# Stepwise mutation of a nanobody against an actinomycete flavin reductase family protein

The surface covered by the binder, a 123-residue nanobody (VHH), lies on a flavin reductase family protein from Actinomycetes. It comprises one side of a helix, the neighboring β-strands and adjoining loop residues. All structures and binding outcomes described here are computed predictions, and none comes from an assay.

Target sequence: MRERADAPTDRGYRTTMGLFATGVTVITVGDGRVRHGMTASAVMSVSLRPPLLAVAVDTRAYTNQMIRRAGHFTVNVLAEGQEQVALRFARAMAREAELFGPDPSPTGATGDPLLPHTLAHLCCELASAYEEGDHILYVGRVTALWRADDPRPPLIFNRGRFCSTNCRVCITRLDPTEALCALIEG

Starting nanobody sequence: QVQLQESGGGLVQAGGSLRLTCALSERTLSILVMGWFRQPPGKEREFVASLNYSNGRTHYTDSVKGRFTISRDNAENTLYLQMNSLKTEDTAVYYCAASNSTEPRLPEYFVYWGQGTQVTVSS

Residues are numbered sequentially along each chain, without an antibody numbering scheme. The binder initially meets the helix around target Arg68 through CDR1, CDR2 and framework residue Glu76, while CDR1 and CDR3 contact the target strand running from Leu126 to Glu131. Each step mutates the current lead, the best design so far, and is compared with it.

## 1. R27N

Binder Arg27, in CDR1, sits close to the like charge of target Arg68. Replacing it with asparagine is predicted to be beneficial, and R27N enters the lead. Asn27 hydrogen-bonds to Arg68, so the gain probably comes from exchanging repulsion for a neutral polar partner. Binder Ser54 also gives up its hydrogen bond to the Arg68 backbone and rests against target Arg69.

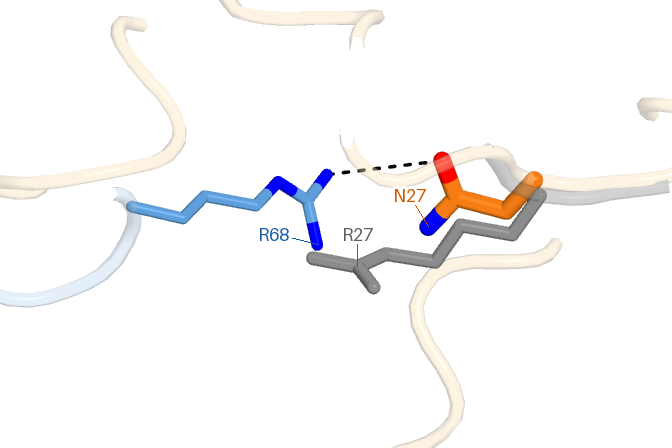
R27N beside target Arg68, with the old side chain in gray, the new one in orange and the target in blue. Throughout, dashed lines are the polar contacts of just the one model drawn; the discussion ignores those that don't recur across predictions.

## 2. L29I and S54D

Binder Leu29 in CDR1 packs against target Asn64 and Ile136, and Ser54 in CDR2 against target Arg69. Computed binding goes down sharply with this pair, and the lead stands. The variant cannot be placed reliably on the target. A β-branched side chain at 29 or a charge at 54 may fit poorly, but the effects cannot be separated.

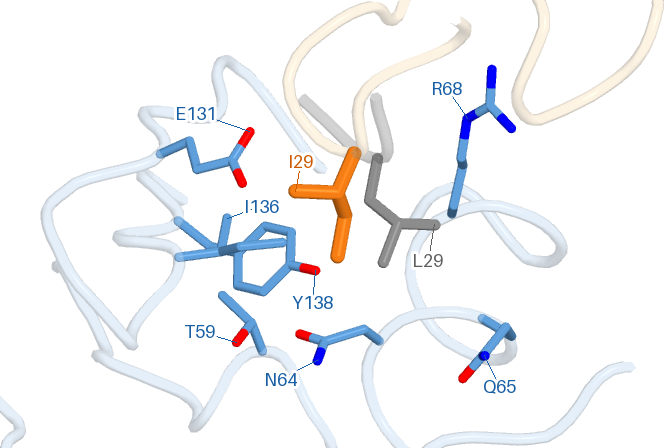
L29I laid onto the earlier pose, near target Asn64, Arg68 and Ile136.

## 3. L32H and S54P

Binder Leu32 in CDR1 lies on target Leu126, Ser128 and Ala129, while Ser54 touches target Arg69. The combination is predicted to be very harmful and is dropped. No dependable pose emerges. Histidine may be too polar for this largely nonpolar strand patch, or proline may distort CDR2.

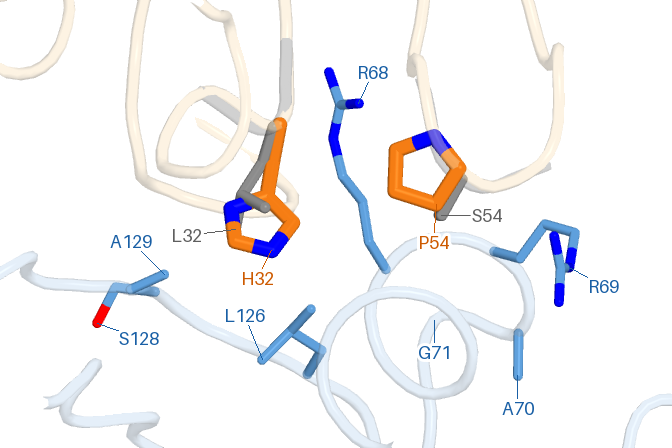
L32H and S54P laid onto the earlier pose, with target Arg68 to Gly71, Leu126, Ser128 and Ala129.

## 4. P107E

Binder Pro107 in CDR3 has no lasting contact with the target. Glutamate here is predicted to be neutral, and the lead keeps proline. Glu107 also finds no partner, which likely explains the tolerance. The contact between binder Ser54 and target Arg69 disappears without evident cost.

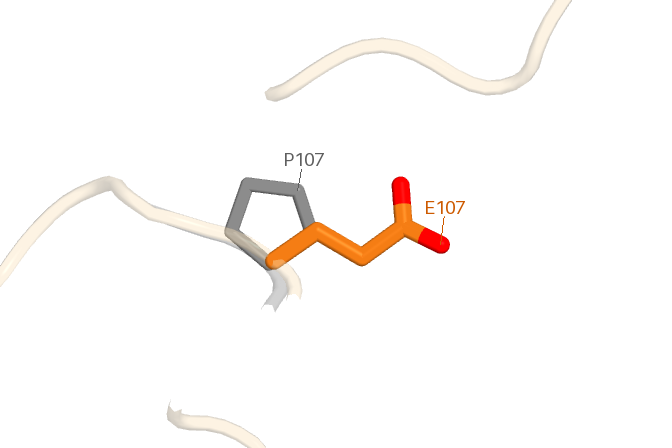
P107E, with no target residue close enough to draw.

## 5. V33A

Binder Val33, at the end of CDR1, makes no steady target contact. Shortening it to alanine is computed to be unfavorable, so valine stays. Ala33 is also clear of the target, while binder Thr102 gains packing on target Leu126 and binder Ser54 leaves target Arg69. These shifts offer no clear explanation.

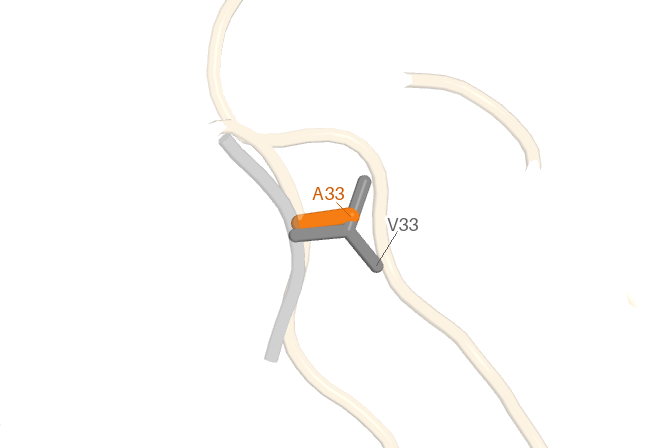
V33A, with no target residue within drawing range.

## 6. N27S, L29F, S54R and N100I

In the lead, Asn27 hydrogen-bonds to target Arg68, Leu29 packs on target Asn64 and Ile136, and Ser54 touches target Arg69. Binder Asn100 in CDR3 binds the backbone of target Ala129 through both its main chain and its side chain. The set is predicted to be strongly deleterious, and none of it is kept. The pose becomes uncertain. Isoleucine cannot make the side-chain hydrogen bond of Asn100, and Arg54 would bring positive charge toward the target's arginines, but no single cause is isolated.

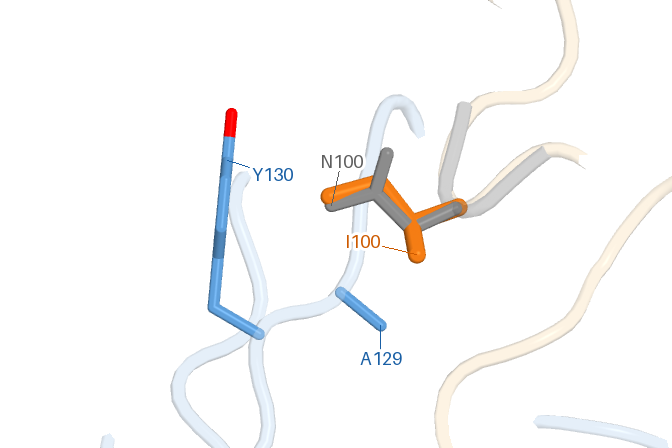
N100I laid onto the earlier pose, beside target Ala129 and Tyr130.

## 7. N52L and V111P

Neither binder Asn52 in CDR2 nor Val111 in CDR3 touches the target consistently. Computed binding goes up, and both mutations join the current lead. The new residues also stay off the target, but the backbone of binder Thr28 gains a hydrogen bond to target Arg68, and binder Ser54 no longer packs on target Arg69. An indirect effect on loop shape is plausible, from either mutation or both.

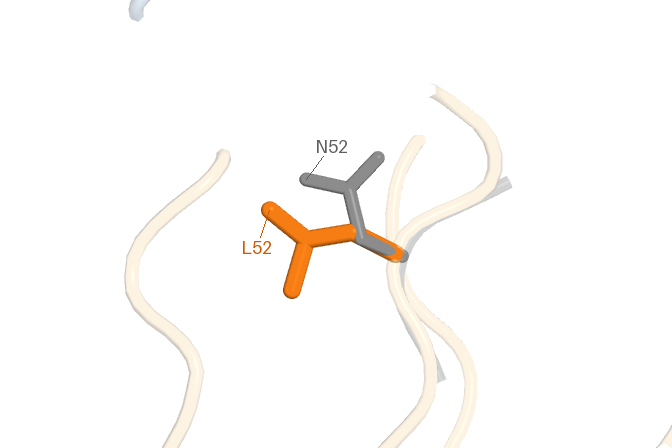
N52L, with no target residue near enough to show.

## 8. T28D and S54Q

Binder Thr28 in CDR1 hydrogen-bonds to target Arg68 through its backbone, and Ser54 only grazes target Arg68 to Gly71. Together these mutations are predicted to be harmful and are not retained. Gln54 packs on target Ala70 and Gly71 and hydrogen-bonds to the Ala70 backbone, while the backbone of binder Leu29 now bonds to Arg68. Asp28, however, sits near the like charge of target Glu131, a repulsion that may outweigh the added contacts.

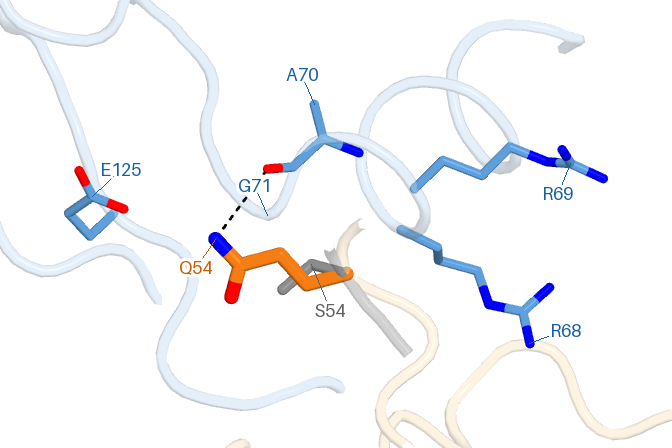
S54Q beside target Arg68, Arg69, Ala70 and Gly71.

## 9. L29N, S30E, L32A and S54H

Binder Leu29 rests on target Ile136, Ser30 on target Ala129 and Glu131, and Leu32 on target Leu126, Ser128 and Ala129. Binder Ser54 brushes the end of the helix. A large fall in computed binding leaves the lead unchanged. No reliable binding mode is found. Losing both leucines removes nonpolar surface, and Glu30 would put an acid beside target Glu131; any of these changes could contribute.

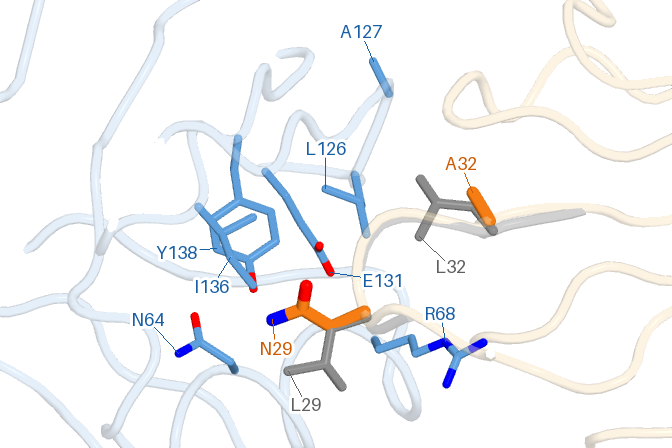
L32A and L29N laid onto the earlier pose, with target residues including Asn64, Arg68, Leu126 and Ile136.

## 10. T28F and N100D

The backbone of binder Thr28 bonds to target Arg68, and binder Asn100 bonds to the backbone of target Ala129. This pair is computed to be highly unfavorable and is discarded. The complex cannot be modelled with confidence. Aspartate lacks the amide hydrogen-bond donor of asparagine, which may weaken the attachment to the strand, although the bulk of Phe28 could also be responsible.

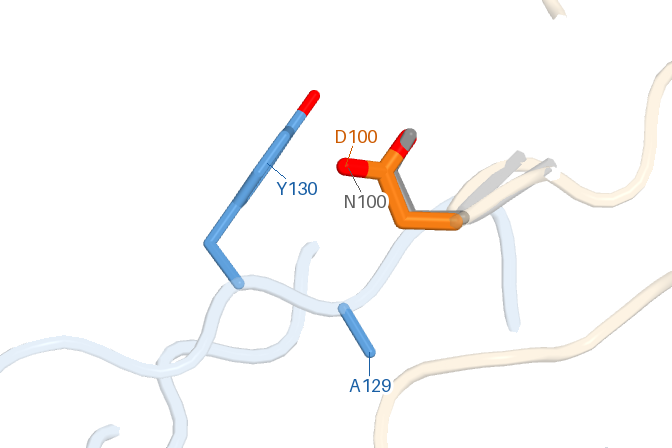
N100D next to target Ala129 and Tyr130.

## 11. L29W

Binder Leu29 packs on target Ile136. Tryptophan in its place is predicted to be harmless but brings no clear gain, so the lead keeps leucine. Trp29 spreads across target Asn64, Gln65, Arg68 and Ile136 and hydrogen-bonds to the backbone of target Thr59. Binder Leu32 also reaches Arg68. The site appears to have room for a large ring, yet the extra contacts alone do not raise computed binding.

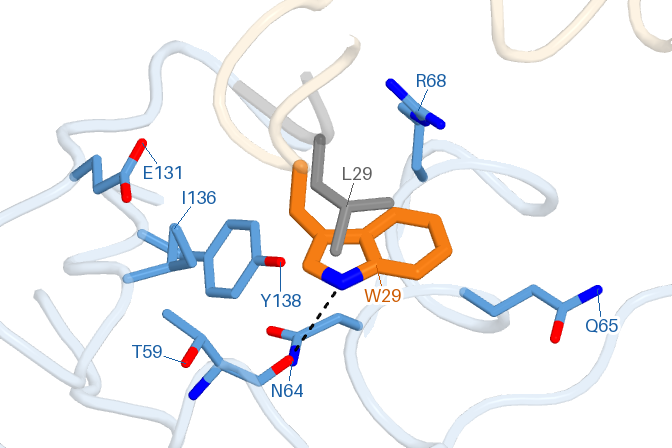
L29W among target Thr59, Asn64, Gln65, Arg68 and Ile136.

## 12. S30K

Binder Ser30 sits against target Ala129 and Glu131. Lysine here is predicted to be severely deleterious, and serine remains. The variant has no trustworthy pose. Although lysine could in principle pair with Glu131, the likelier reading is that this position lies too close to the strand to accommodate a long, charged side chain.

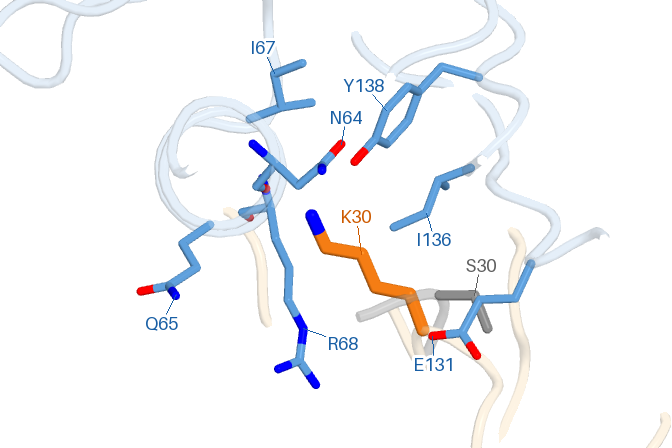
S30K laid onto the earlier pose, near target Asn64, Arg68, Glu131 and Ile136.

## 13. L29W, P104A, Y109R and F110Y

Binder Leu29 contacts target Ile136, whereas Pro104, Tyr109 and Phe110 in CDR3 have no steady target partners. The combination is predicted to be helpful, and all of it passes into the current lead. Trp29 repeats the contacts of step 11, binder Leu32 again reaches target Arg68, and the new CDR3 residues stay off the target. Because L29W alone is neutral in the predictions, the gain probably involves the CDR3 mutations, perhaps through loop conformation or in concert with Trp29.

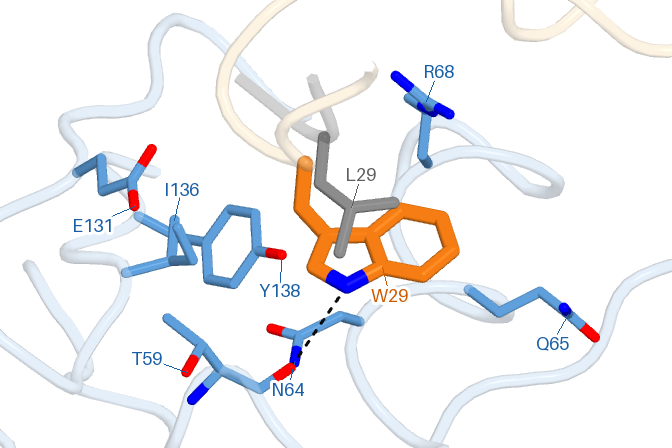
L29W with target Thr59, Asn64, Gln65, Arg68 and Ile136 around it.

## 14. W29S

Binder Trp29 covers target Asn64, Gln65, Arg68 and Ile136 and bonds to the backbone of target Thr59. With serine, computed binding goes down, and tryptophan is retained. Ser29 makes only glancing contact, binder Ser30 loses its packing on target Tyr130, and binder Leu32 leaves Arg68. The site seems to need substantial nonpolar bulk, which either leucine or tryptophan supplies.

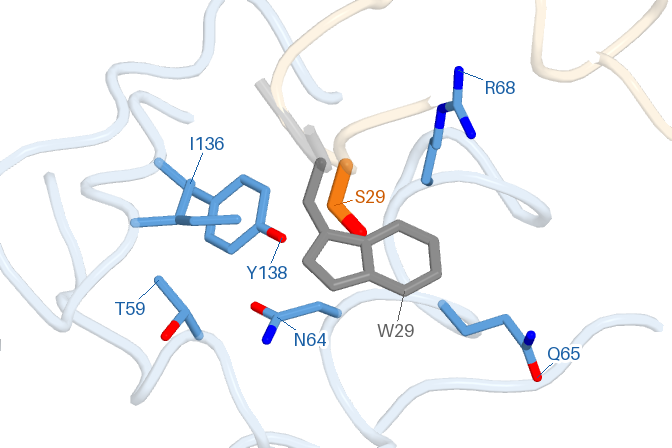
W29S near target Thr59, Asn64, Gln65, Arg68 and Ile136.

## 15. S30T and N100D

Binder Ser30 packs on target Ala129 and Tyr130, and binder Asn100 holds the Ala129 backbone through its main chain and side chain. The pair is computed to be very unfavorable and is set aside. Thr30 extends its packing to target Glu131 and Ile136. Asp100 touches Tyr130 and keeps the main-chain bond but loses the side-chain one. Target Arg68 also loses its contact with binder Leu32 and its salt bridge with binder Glu76. The missing amide donor would fit step 10, but crowding by Thr30 is also possible.

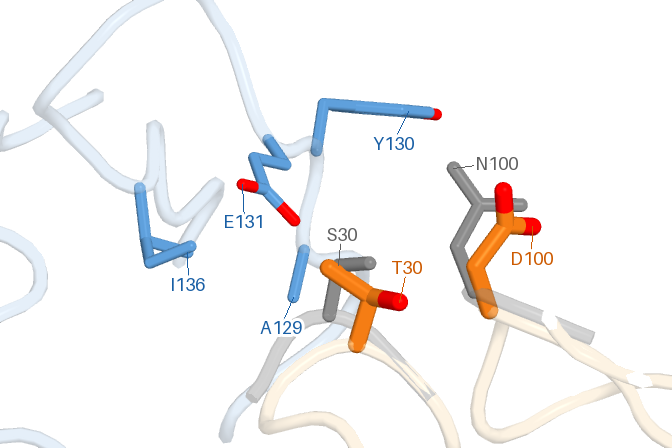
S30T and N100D beside target Ala129, Tyr130, Glu131 and Ile136.

## 16. V33A

Binder Val33 still has no steady contact with the target. In the current lead, alanine is predicted to be beneficial, and it is carried forward. Ala33 gains no contact, and the salt bridge between binder Glu76 and target Arg68 is lost, so the contacts do not explain the gain. The reversal from step 5 suggests that the effect depends on the mutations acquired since then.

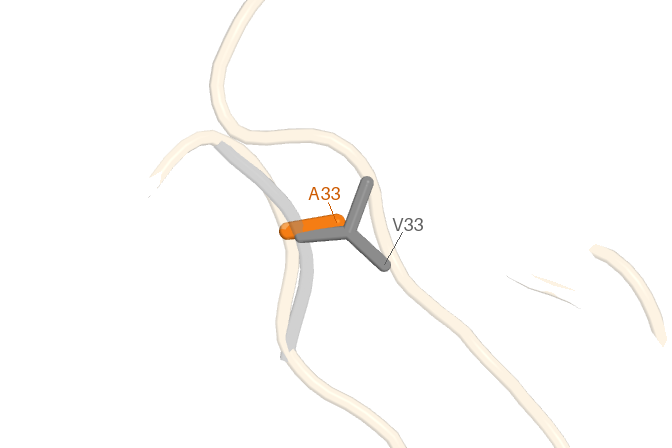
V33A, with no target residue close enough to appear.

## 17. I31N

Binder Ile31 in CDR1 hydrogen-bonds to target Arg68 through its backbone. Asparagine is predicted to be deleterious, and the lead is unchanged. The backbone bond survives, so target contacts do not account for the loss. The nonpolar isoleucine side chain may instead support the shape of CDR1.

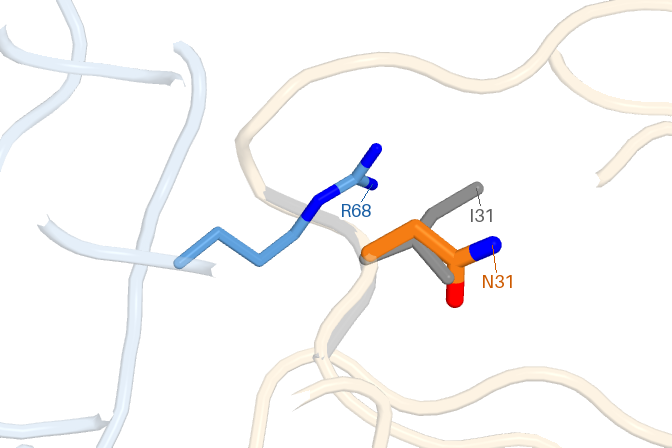
I31N beside target Arg68.

## 18. S54W

Binder Ser54 lightly touches target Arg68 to Gly71. Computed binding goes down steeply with tryptophan, which is not adopted. Trp54 packs on target Ala70 and Gly71, but its bulk at the end of the helix may disturb the seating of the binder. Every variant that replaces Ser54 fares worse, although only this one changes it alone.

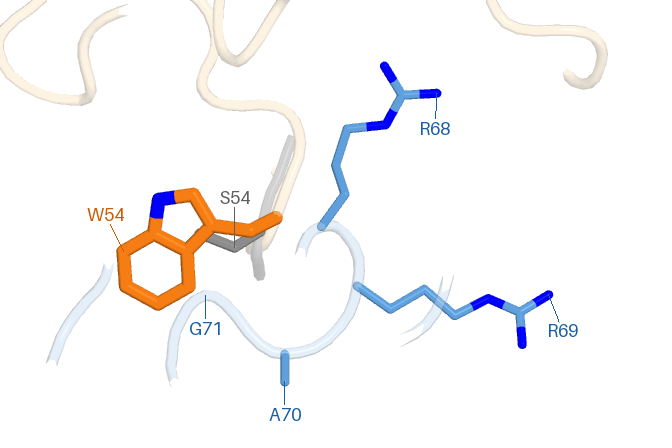
S54W against target Arg68, Arg69, Ala70 and Gly71.

## The final design and what the target favors

The best design overall is the lead from step 16, carrying R27N, L29W, V33A, N52L, P104A, Y109R, F110Y and V111P. Its predicted binding is far better than that of the starting nanobody, and its interface is modelled with confidence.

Final nanobody sequence: QVQLQESGGGLVQAGGSLRLTCALSENTWSILAMGWFRQPPGKEREFVASLLYSNGRTHYTDSVKGRFTISRDNAENTLYLQMNSLKTEDTAVYYCAASNSTEARLPERYPYWGQGTQVTVSS

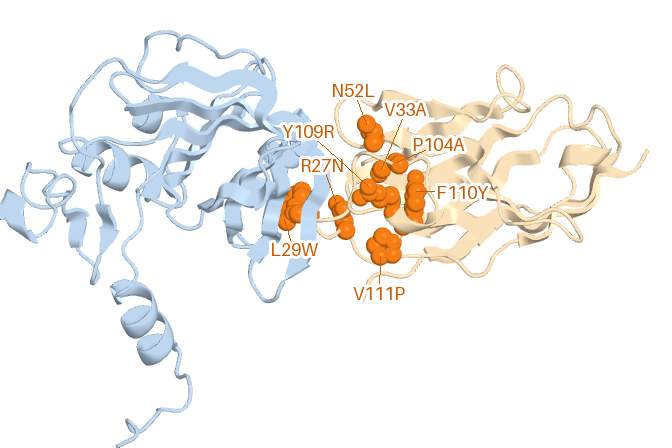
The final complex, with the target in pale blue, the binder in pale orange and side chains that differ from the start as orange spheres.

The predictions favor a binder that surrounds target Arg68 with uncharged partners. Binder Asn27 and the backbones of Thr28 and Ile31 hydrogen-bond to it, while Trp29, Leu32 and Tyr53 pack against it. Position 29 suits leucine or tryptophan, reaching target Ile136, and position 31 prefers isoleucine to asparagine.

Along the target strand, the predictions favor backbone hydrogen bonding and close packing. Binder Asn100 bonds to target Ala129, and binder Thr102 to target Leu126 and Ala127. A small serine at 30 and a nonpolar leucine at 32 cover the strand, and binder Thr28 hydrogen-bonds to target Glu131. The case for keeping Asn100 and Leu32 rests on their contacts and on variants with several mutations.

The predictions disfavor arginine at binder position 27, a very small residue at 29, lysine at 30, bulk at 54 and, less certainly, acidic residues near target Glu131. Added contacts do not reliably raise computed binding, and loop residues that never touch the target can help or harm depending on the rest of the sequence.